The surface this binder covers is a patch of strands rich in nonpolar side chains, bordered by a stretch of helix and by loops carrying many acidic residues. It belongs to a DNA repair protein MmcB-related protein from Alphaproteobacteria. Every structure and outcome here comes from a computer model, and none has been confirmed by experiment.

Target sequence: MDTSPAVAAKITAAKITAATARLFHQMGDASLSEFTLKSGRRVDLITLSRDQHICVIEVKSSLADFTSDKKWPEYLEWADRFYFAVADDFPLDRLPDETVCGLIITDGFDAHILREAPIRRLAGQRRSHLIRRLAYAAMMRLSFDQVNP

Starting binder sequence: MLTEEELEEIKVNIFRGPKKAVIAALKEVYKEAAKLPDKGKRKELIAEAQKPMQEILKELGEKLDKIQ

Co-folded model of the target and the binder:
């Protein structure tokens, strides 16, 4: 548990998310932050590759953030790969092992996949549904920017 | 005189290489651990090897924050 507010140099969840999105973008993948699944759960980042591979990334800014979160296991069935993304001072040994998730580490500027996630292939019907919802959400965000410059 | 933005960019550029090297070593720890047939031995190797490497990453980040 991080009990010191004087660790203000800690990387914020927003910076972790942005660095992770840049990593996936550099790999050629599109992403959306703060995306709401059909279940009503909002994921921190979801990505879509050219060949329709879907990743969900949950950002944890502190150990307390991770230990208090009982909801993240629900995301495992909504992606082909699931990652935790954390700052470079996060206690990595406290995160689930390689059979559960991948790991992404960042200093807020560059992000790296430290451990690849196991693949849990989405069923075709769920994949198609997710892609349609992603397309609508992305287009709504883009159209909002166009009408509110 | 360097602006705060210019200084921050310079700090990121200076330490990017050393951080990348430590991250590469961490990746190799995970790869070598995956070769071990015993899951208990895998977890032990990862737990013991990642601690000093992660401490180095933490120190590099702290030095970035202290550059004036």
């Amino acid at each position: 548990m991080d009990t010191s507010p004087a660790v203000a140099a800690k990387i914020t969840a927003a910076k972790i998310t942005a660095a992770t999105a840049r990593l996936f973008h550099q790999m050629g993948d599109a992403s959306l932050s703060e995306f709401t699944l059909k279940s009503g759960r909002r994921v921190d980042l979801i990505t879509l590759s050219r060949d329709q591979h879907i990743c969900v990334i949950e950002v944890k800014s502190s150990l307390a953030d991770f230990t208090s979160d009982k909801k993240w296991p629900e995301y495992l069935e909504w992606a082909d790969r699931f990652y935790f993304a954390v700052a470079d001072d996060f206690p990595l040994d406290r995160l689930p092992d390689e059979t559960v998730c991948g790991l992404i580490i960042t200093d807020g500027f560059d992000a790296h996949i430290l451990r690849e996630a196991p693949i849990r292939r989405l069923a075709g019907q769920r994949r198609s549904h997710l892609i349609r919802r992603l397309a609508y959400a992305a287009m709504m965000r883009l159209s909002f920017d166009q009408v509110n410059p | 005189m360097l602006t705060e933005e210019e200084l921050e960019e310079i700090k990121v550029n200076i330490f990017r290489g050393p951080k990348k090297a430590v991250i590469a070593a961490l990746k190799e720890v995970y790869k070598e651990a995956a070769k071990l047939p015993d899951k208990g031995k895998r977890k032990e190797l990862i737990a013991e090897a990642q601690k000093p490497m992660q401490e180095i990453l933490k120190e590099l980040g702290e030095k970035l924050d202290k550059i004036q």

The design is a 68-residue minibinder, so higher residue numbers belong to the target; lower ones are the binder's unless stated otherwise. From its first helix, V12 rests on F109, I23 on H112, and L26, K27 and Y30 gather around L114. R16 forms a salt bridge with D110, and K19 with D88 and D107. From the second helix, R42 pairs with E98, while Q50 and Q54 lie against L92. Each round alters the incumbent, the best design so far, and is judged against it.

What follows from I to W at position 23?

Predicted affinity increases, and this design becomes the incumbent. Isoleucine meets only H112, whereas tryptophan spreads over I105, T106, A111 and H112 in the strands and reaches D88, D107 and D110 in the loops. The binder shifts, bringing K20 against D110. The broad ring probably covers surface that the smaller side chain leaves open.

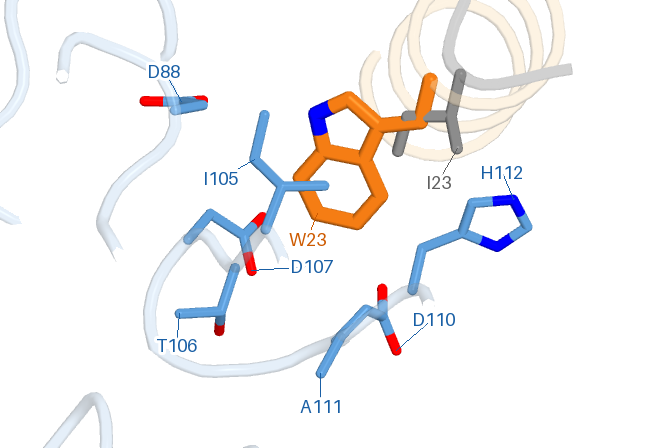
I to W at position 23 beside target I105, T106, A111 and H112, with the old side chain gray, the new one orange and target residues blue. Dashes in these pictures mark polar contacts in a single prediction; the discussion ignores those that don't recur across predictions.

How does the design respond to E to D at position 8 with K to A at position 19?

It is far less likely to bind, by the model, which finds no reliable placement for it. In the incumbent, E8 only grazes the target's T3 and S4, while K19 bridges to D88 and D107. Alanine cannot make those salt bridges, though the aspartate, a poorer helix former than glutamate, may also be responsible.

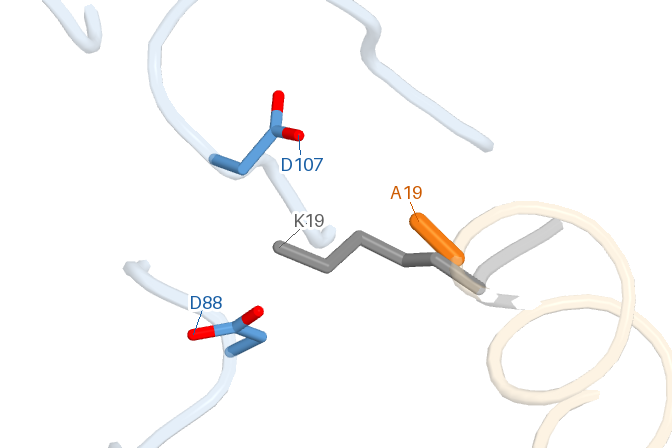
K to A at position 19, overlaid on the earlier pose, with target D88 and D107.

What does Y to L at position 30 do?

Computed binding goes down sharply, and the binder's position becomes uncertain. The tyrosine lies among L92, L103, L114 and R115, a largely nonpolar cluster. Leucine is nonpolar too, so the loss suggests that this site needs the reach and flat face of an aromatic ring.

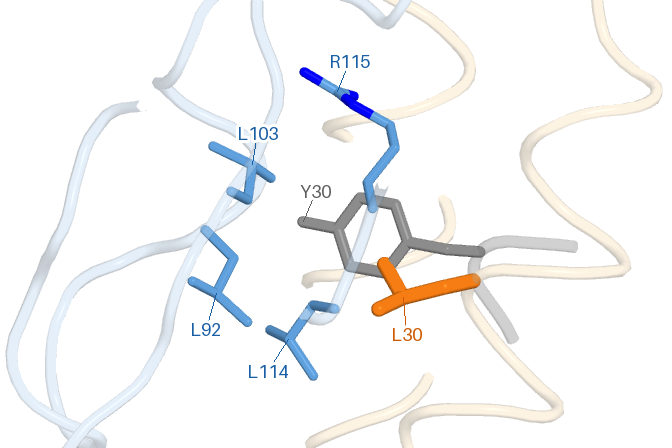
Y to L at position 30, overlaid on the earlier pose, with target L92, L103, L114 and R115.

What about W to I at position 23 together with R to Y at position 42?

Predicted affinity is about the same, so the incumbent stays. Isoleucine holds only I105 and H112, and Y42 trades the E98 salt bridge for contact with D97 and a hydrogen bond to R115. The binder shifts: V12 meets F109, A34 meets E98, and K39 switches from D97 to E98. These contacts may offset the loss of the tryptophan.

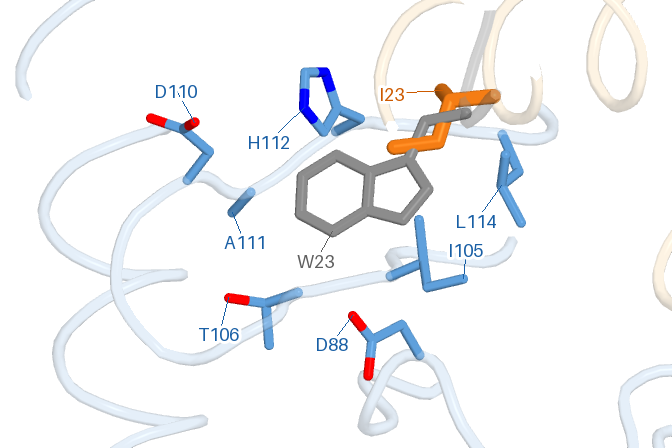
W to I at position 23, with target residues including I105, H112 and L114.

Where do K to L at position 27 and G to P at position 61 lead?

Predicted binding is much weaker, with no dependable pose. K27 normally leans on L114, while G61 only brushes the target's A6. Proline could distort the second helix, and branched leucine may fit less well than flexible lysine, but this round cannot separate the two.

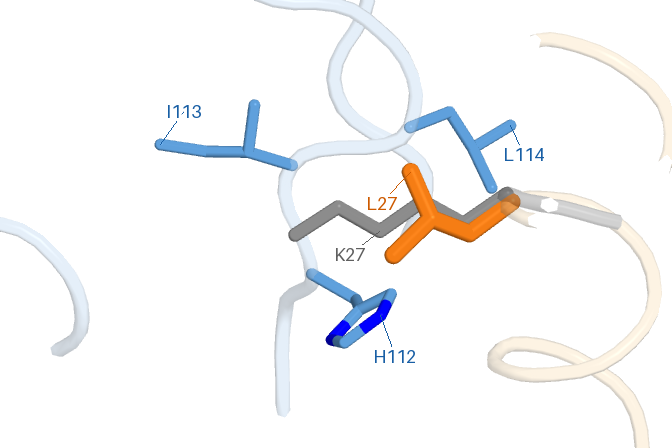
K to L at position 27, with target H112, I113 and L114.

What is the effect of V to S at position 12?

Predicted affinity decreases greatly. In the incumbent, valine just skims the target's T3, and serine makes no lasting contact, so direct contacts explain little. The binder shifts, gaining a contact between L26 and L114 but parting W23 from D88, K39 from D97 and I46 from L92. A nonpolar residue here may help the binder hold its shape or orientation.

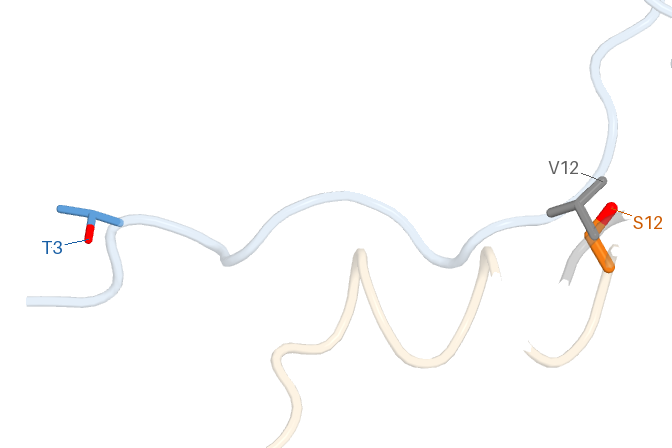
V to S at position 12, with target T3.

How do A to K at position 24 and I to L at position 46 fare?

Computed binding goes down. Position 24 stays at the fringe of H112 either way. I46 sits against L92 and D93 on the target's helix, but leucine keeps no stable hold there, and Y30 loses L114. Since the two side chains are the same size, branching may be what matters, although the added lysine cannot be ruled out.

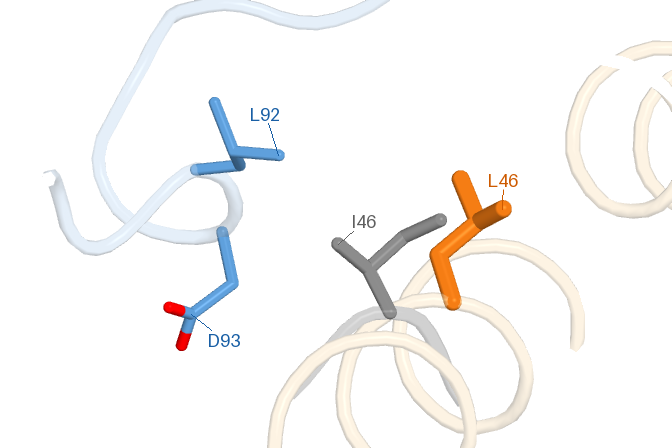
I to L at position 46, with target L92 and D93.

And K to I at position 43 with I to E at position 46?

Predicted binding is far weaker. I43 settles on D93, which the lysine hardly reaches, but E46 gives up L92 and D93 for a glancing approach to R115. K19 also swaps its D88 salt bridge for one with D110. A plausible cause is that glutamate suits neither nonpolar L92 nor acidic D93.

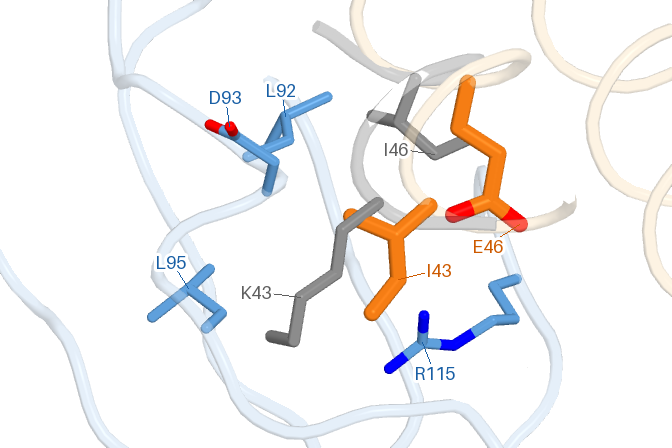
K to I at position 43 and I to E at position 46, with target L92, D93, L95 and R115.

What comes of K to Y at position 39?

By the model, the design is much less likely to bind, and no trustworthy pose emerges. K39 forms a salt bridge with D97 in an acidic loop. Tyrosine removes the positive charge and adds a bulky ring, either of which may be unwelcome there.

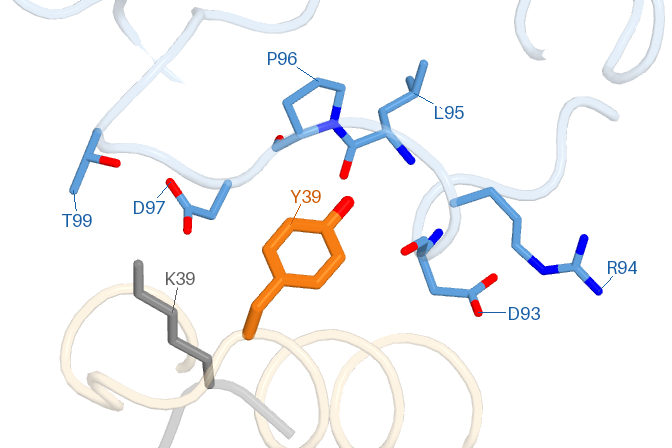
K to Y at position 39, overlaid on the earlier pose, with target residues including D93, D97 and T99.

What happens with E to D at position 8 and Y to F at position 30?

Computed binding goes down steeply, and the model cannot place the binder with confidence. Phenylalanine retains the ring that lies on L92, L103, L114 and R115, lacking only the hydroxyl. E8 scarcely meets the target, yet aspartate there has now accompanied two large losses. It may unsettle the first helix, but neither round isolates it.

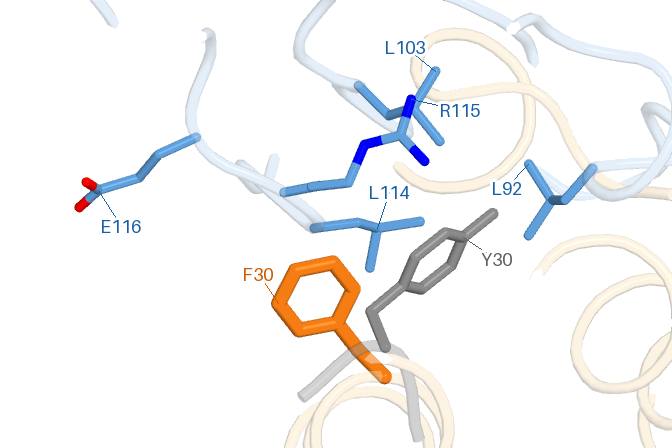
Y to F at position 30, overlaid on the earlier pose, with target L92, L103, L114, R115 and E116.

How does Y to L at position 30 work alongside Q to H at position 50?

Predicted affinity decreases by a wide margin, leaving no reliable pose. Q50 lies on L92 and hydrogen bonds to the backbone of F90 and L92, a geometry histidine may not reproduce. Leucine at position 30 causes a large predicted loss by itself, however, so the histidine's share is unknown.

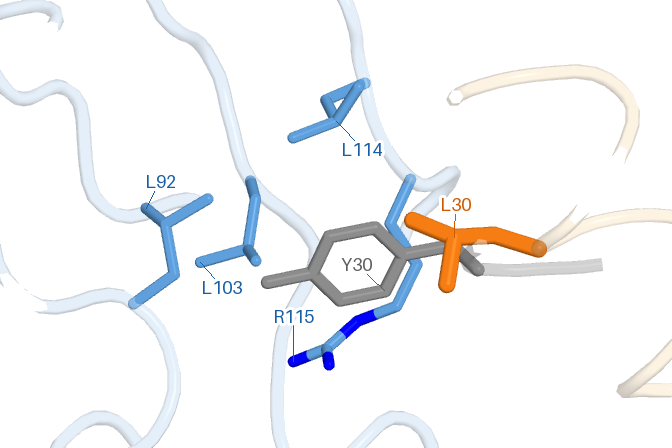
Y to L at position 30, with target L92, L103, L114 and R115.

What results from R to Q at position 16 and D to P at position 65?

Predicted binding is weaker. The salt bridge from R16 to D110 becomes a hydrogen bond, and proline removes the hydrogen bond from D65 to the target's S4. New contacts from L26, Q54 and L57 apparently do not compensate. The lost charge pairing, a proline within the second helix, or both could account for this.

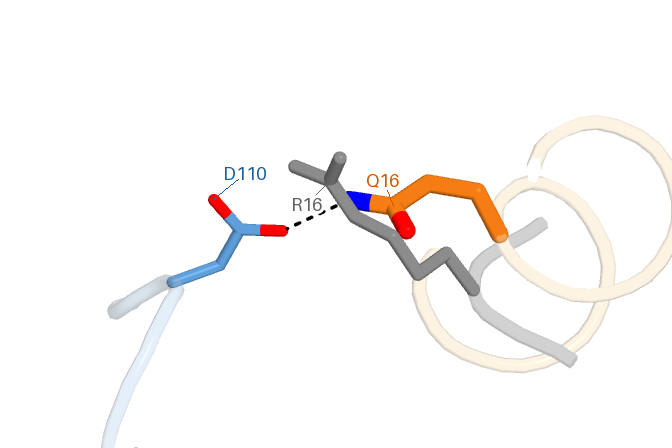
R to Q at position 16, with target D110.

What about K to W at position 27 with Q to E at position 54?

The model rates this design far less likely to bind and gives it no settled position. Tryptophan may be too bulky where K27 lies on L114. Q54 sits at the edge of D88 and D89, which could repel a glutamate. Either explanation remains open.

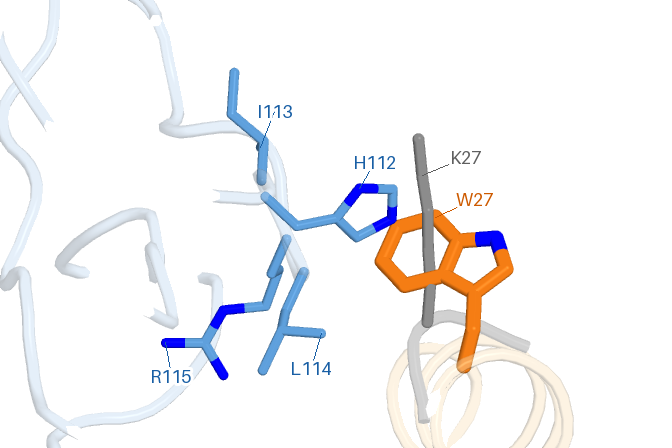
K to W at position 27, overlaid on the earlier pose, with target H112, I113, L114 and R115.

How do F to M at position 15 and R to E at position 42 turn out?

Computed binding goes up, and both replacements enter the incumbent. Methionine loses the contact F15 makes with the target's P5, and E42 puts a negative charge near E98 in place of a salt bridge, so their own contacts do not explain the gain. K39 now pairs with E98 as well as D97, which may contribute.

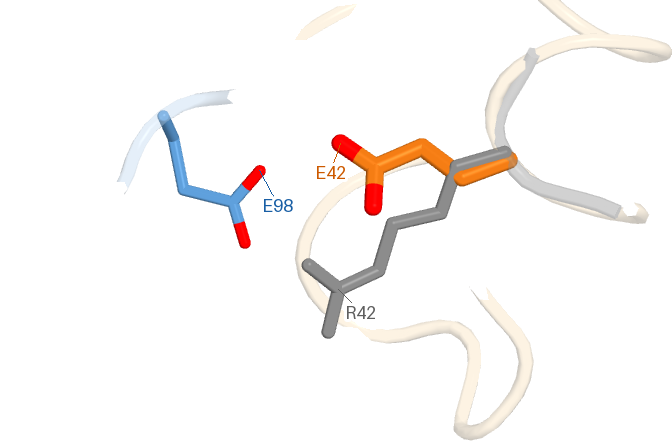
R to E at position 42, with target E98.

What follows from V to I at position 12 and K to R at position 39?

Predicted binding is essentially unchanged, and neither is kept. V12 touches F109 in the current incumbent, while isoleucine does not reliably do so. Arginine loses the salt bridges to D97 and E98, but K43 gains hydrogen bonds to the backbone of D93 and L95. Those bonds, or the retained positive charge near the acidic loop, may make up the difference.

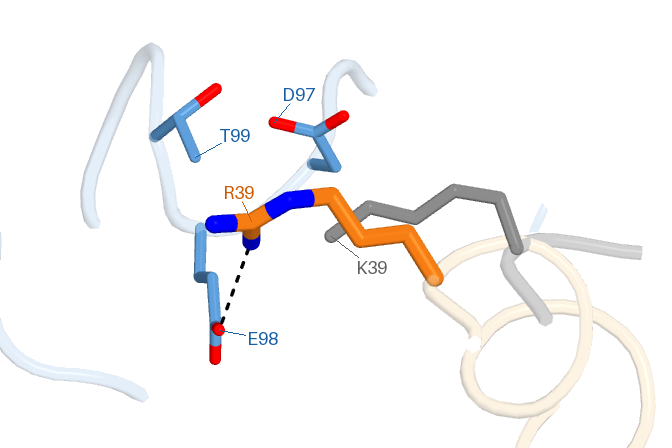
K to R at position 39, with target D97, E98 and T99.

What does V to I at position 12 do alone?

Predicted affinity holds about level, and valine stays. The F109 contact again disappears, so it seems dispensable. Set beside the serine result, this suggests that nonpolar character matters more here than touching the target.

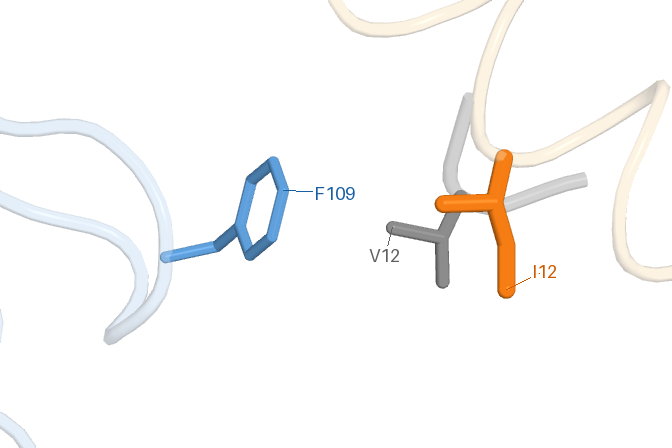
V to I at position 12, with target F109.

And V to L at position 12 with E to P at position 42?

Computed binding is about the same, leaving the incumbent in place. Neither new residue holds on to the target. Proline removes the like charge near E98, K39 loses its bridge to that residue, and K43 gains backbone hydrogen bonds to D93 and L95. These changes may cancel, while leucine fits the apparent nonpolar preference at position 12.

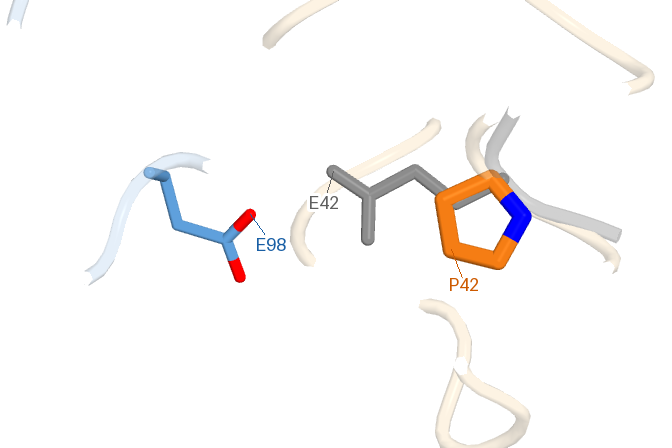
E to P at position 42, with target E98.

Where do P to A at position 18 and Y to F at position 30 lead?

Predicted binding is stronger, and both are carried forward. F30 keeps the contacts with L92, L103, L114 and R115, and A34 comes to rest on E98. Position 18 has no consistent target contact before or after. Alanine may steady the first helix, or phenylalanine may better suit the leucines; neither can take sole credit. The earlier loss with F30 now points more toward D8, although the surrounding sequence differs.

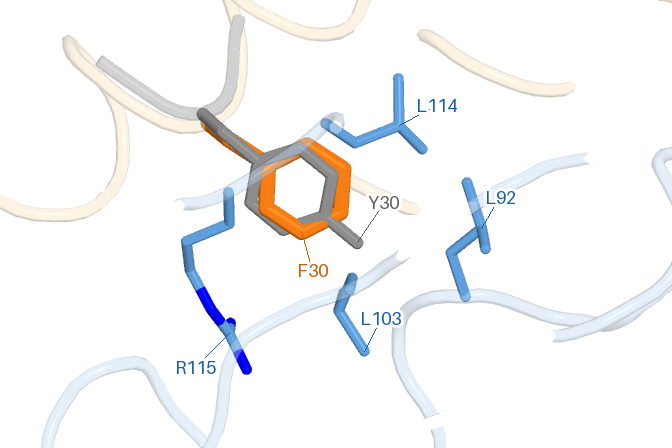
Y to F at position 30, with target L92, L103, L114 and R115.

What comes of R to Y at position 16 and A to I at position 34?

Predicted affinity decreases, so the incumbent stands. R16 lies on F109 and pairs with D110, whereas tyrosine only brushes D110. Isoleucine touches E98 just as alanine does. The lost arginine is the likelier cause, in keeping with the glutamine round, though it is never replaced alone.

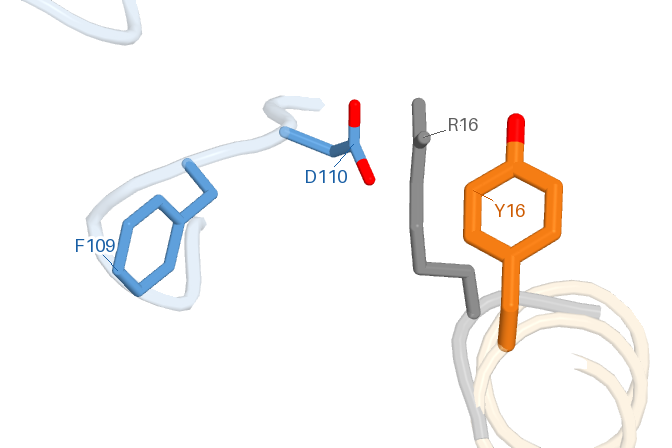
R to Y at position 16, with target F109 and D110.

Which design comes out best overall?

The last incumbent does, with far stronger predicted binding than the start and a confidently modelled interface. It carries F to M at position 15, P to A at position 18, I to W at position 23, Y to F at position 30 and R to E at position 42.

Final binder sequence: MLTEEELEEIKVNIMRGAKKAVWAALKEVFKEAAKLPDKGKEKELIAEAQKPMQEILKELGEKLDKIQ

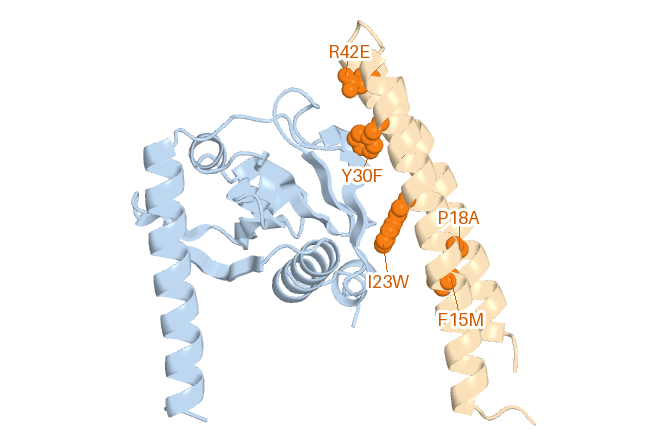
The whole final complex, with the target pale blue, the binder pale orange and side chains that differ from the start as orange spheres.

What does this target want from a binder?

The predictions favor two aromatic anchors on the first helix: tryptophan at position 23 across I105, T106, A111 and H112, and phenylalanine or tyrosine at position 30 among L92, L103 and L114. Around them, they favor positive side chains facing the acidic loops, with R16 at D110, K19 at D107, and lysine or arginine at position 39 near D97. K27 on L114, I46 on L92 and D93, and backbone hydrogen bonds from Q50 and Q54 fill out the interface, though the evidence for these, as for R16 and K19, comes from paired replacements. Position 12 does best with a nonpolar residue, while position 42 tolerates varied chemistry.

The predictions most clearly disfavor serine at position 12, leucine at 30 and tyrosine at 39. Less certainly, they argue against aspartate at position 8, glutamate at 46 or 54 beside the target's acids, and proline late in the second helix.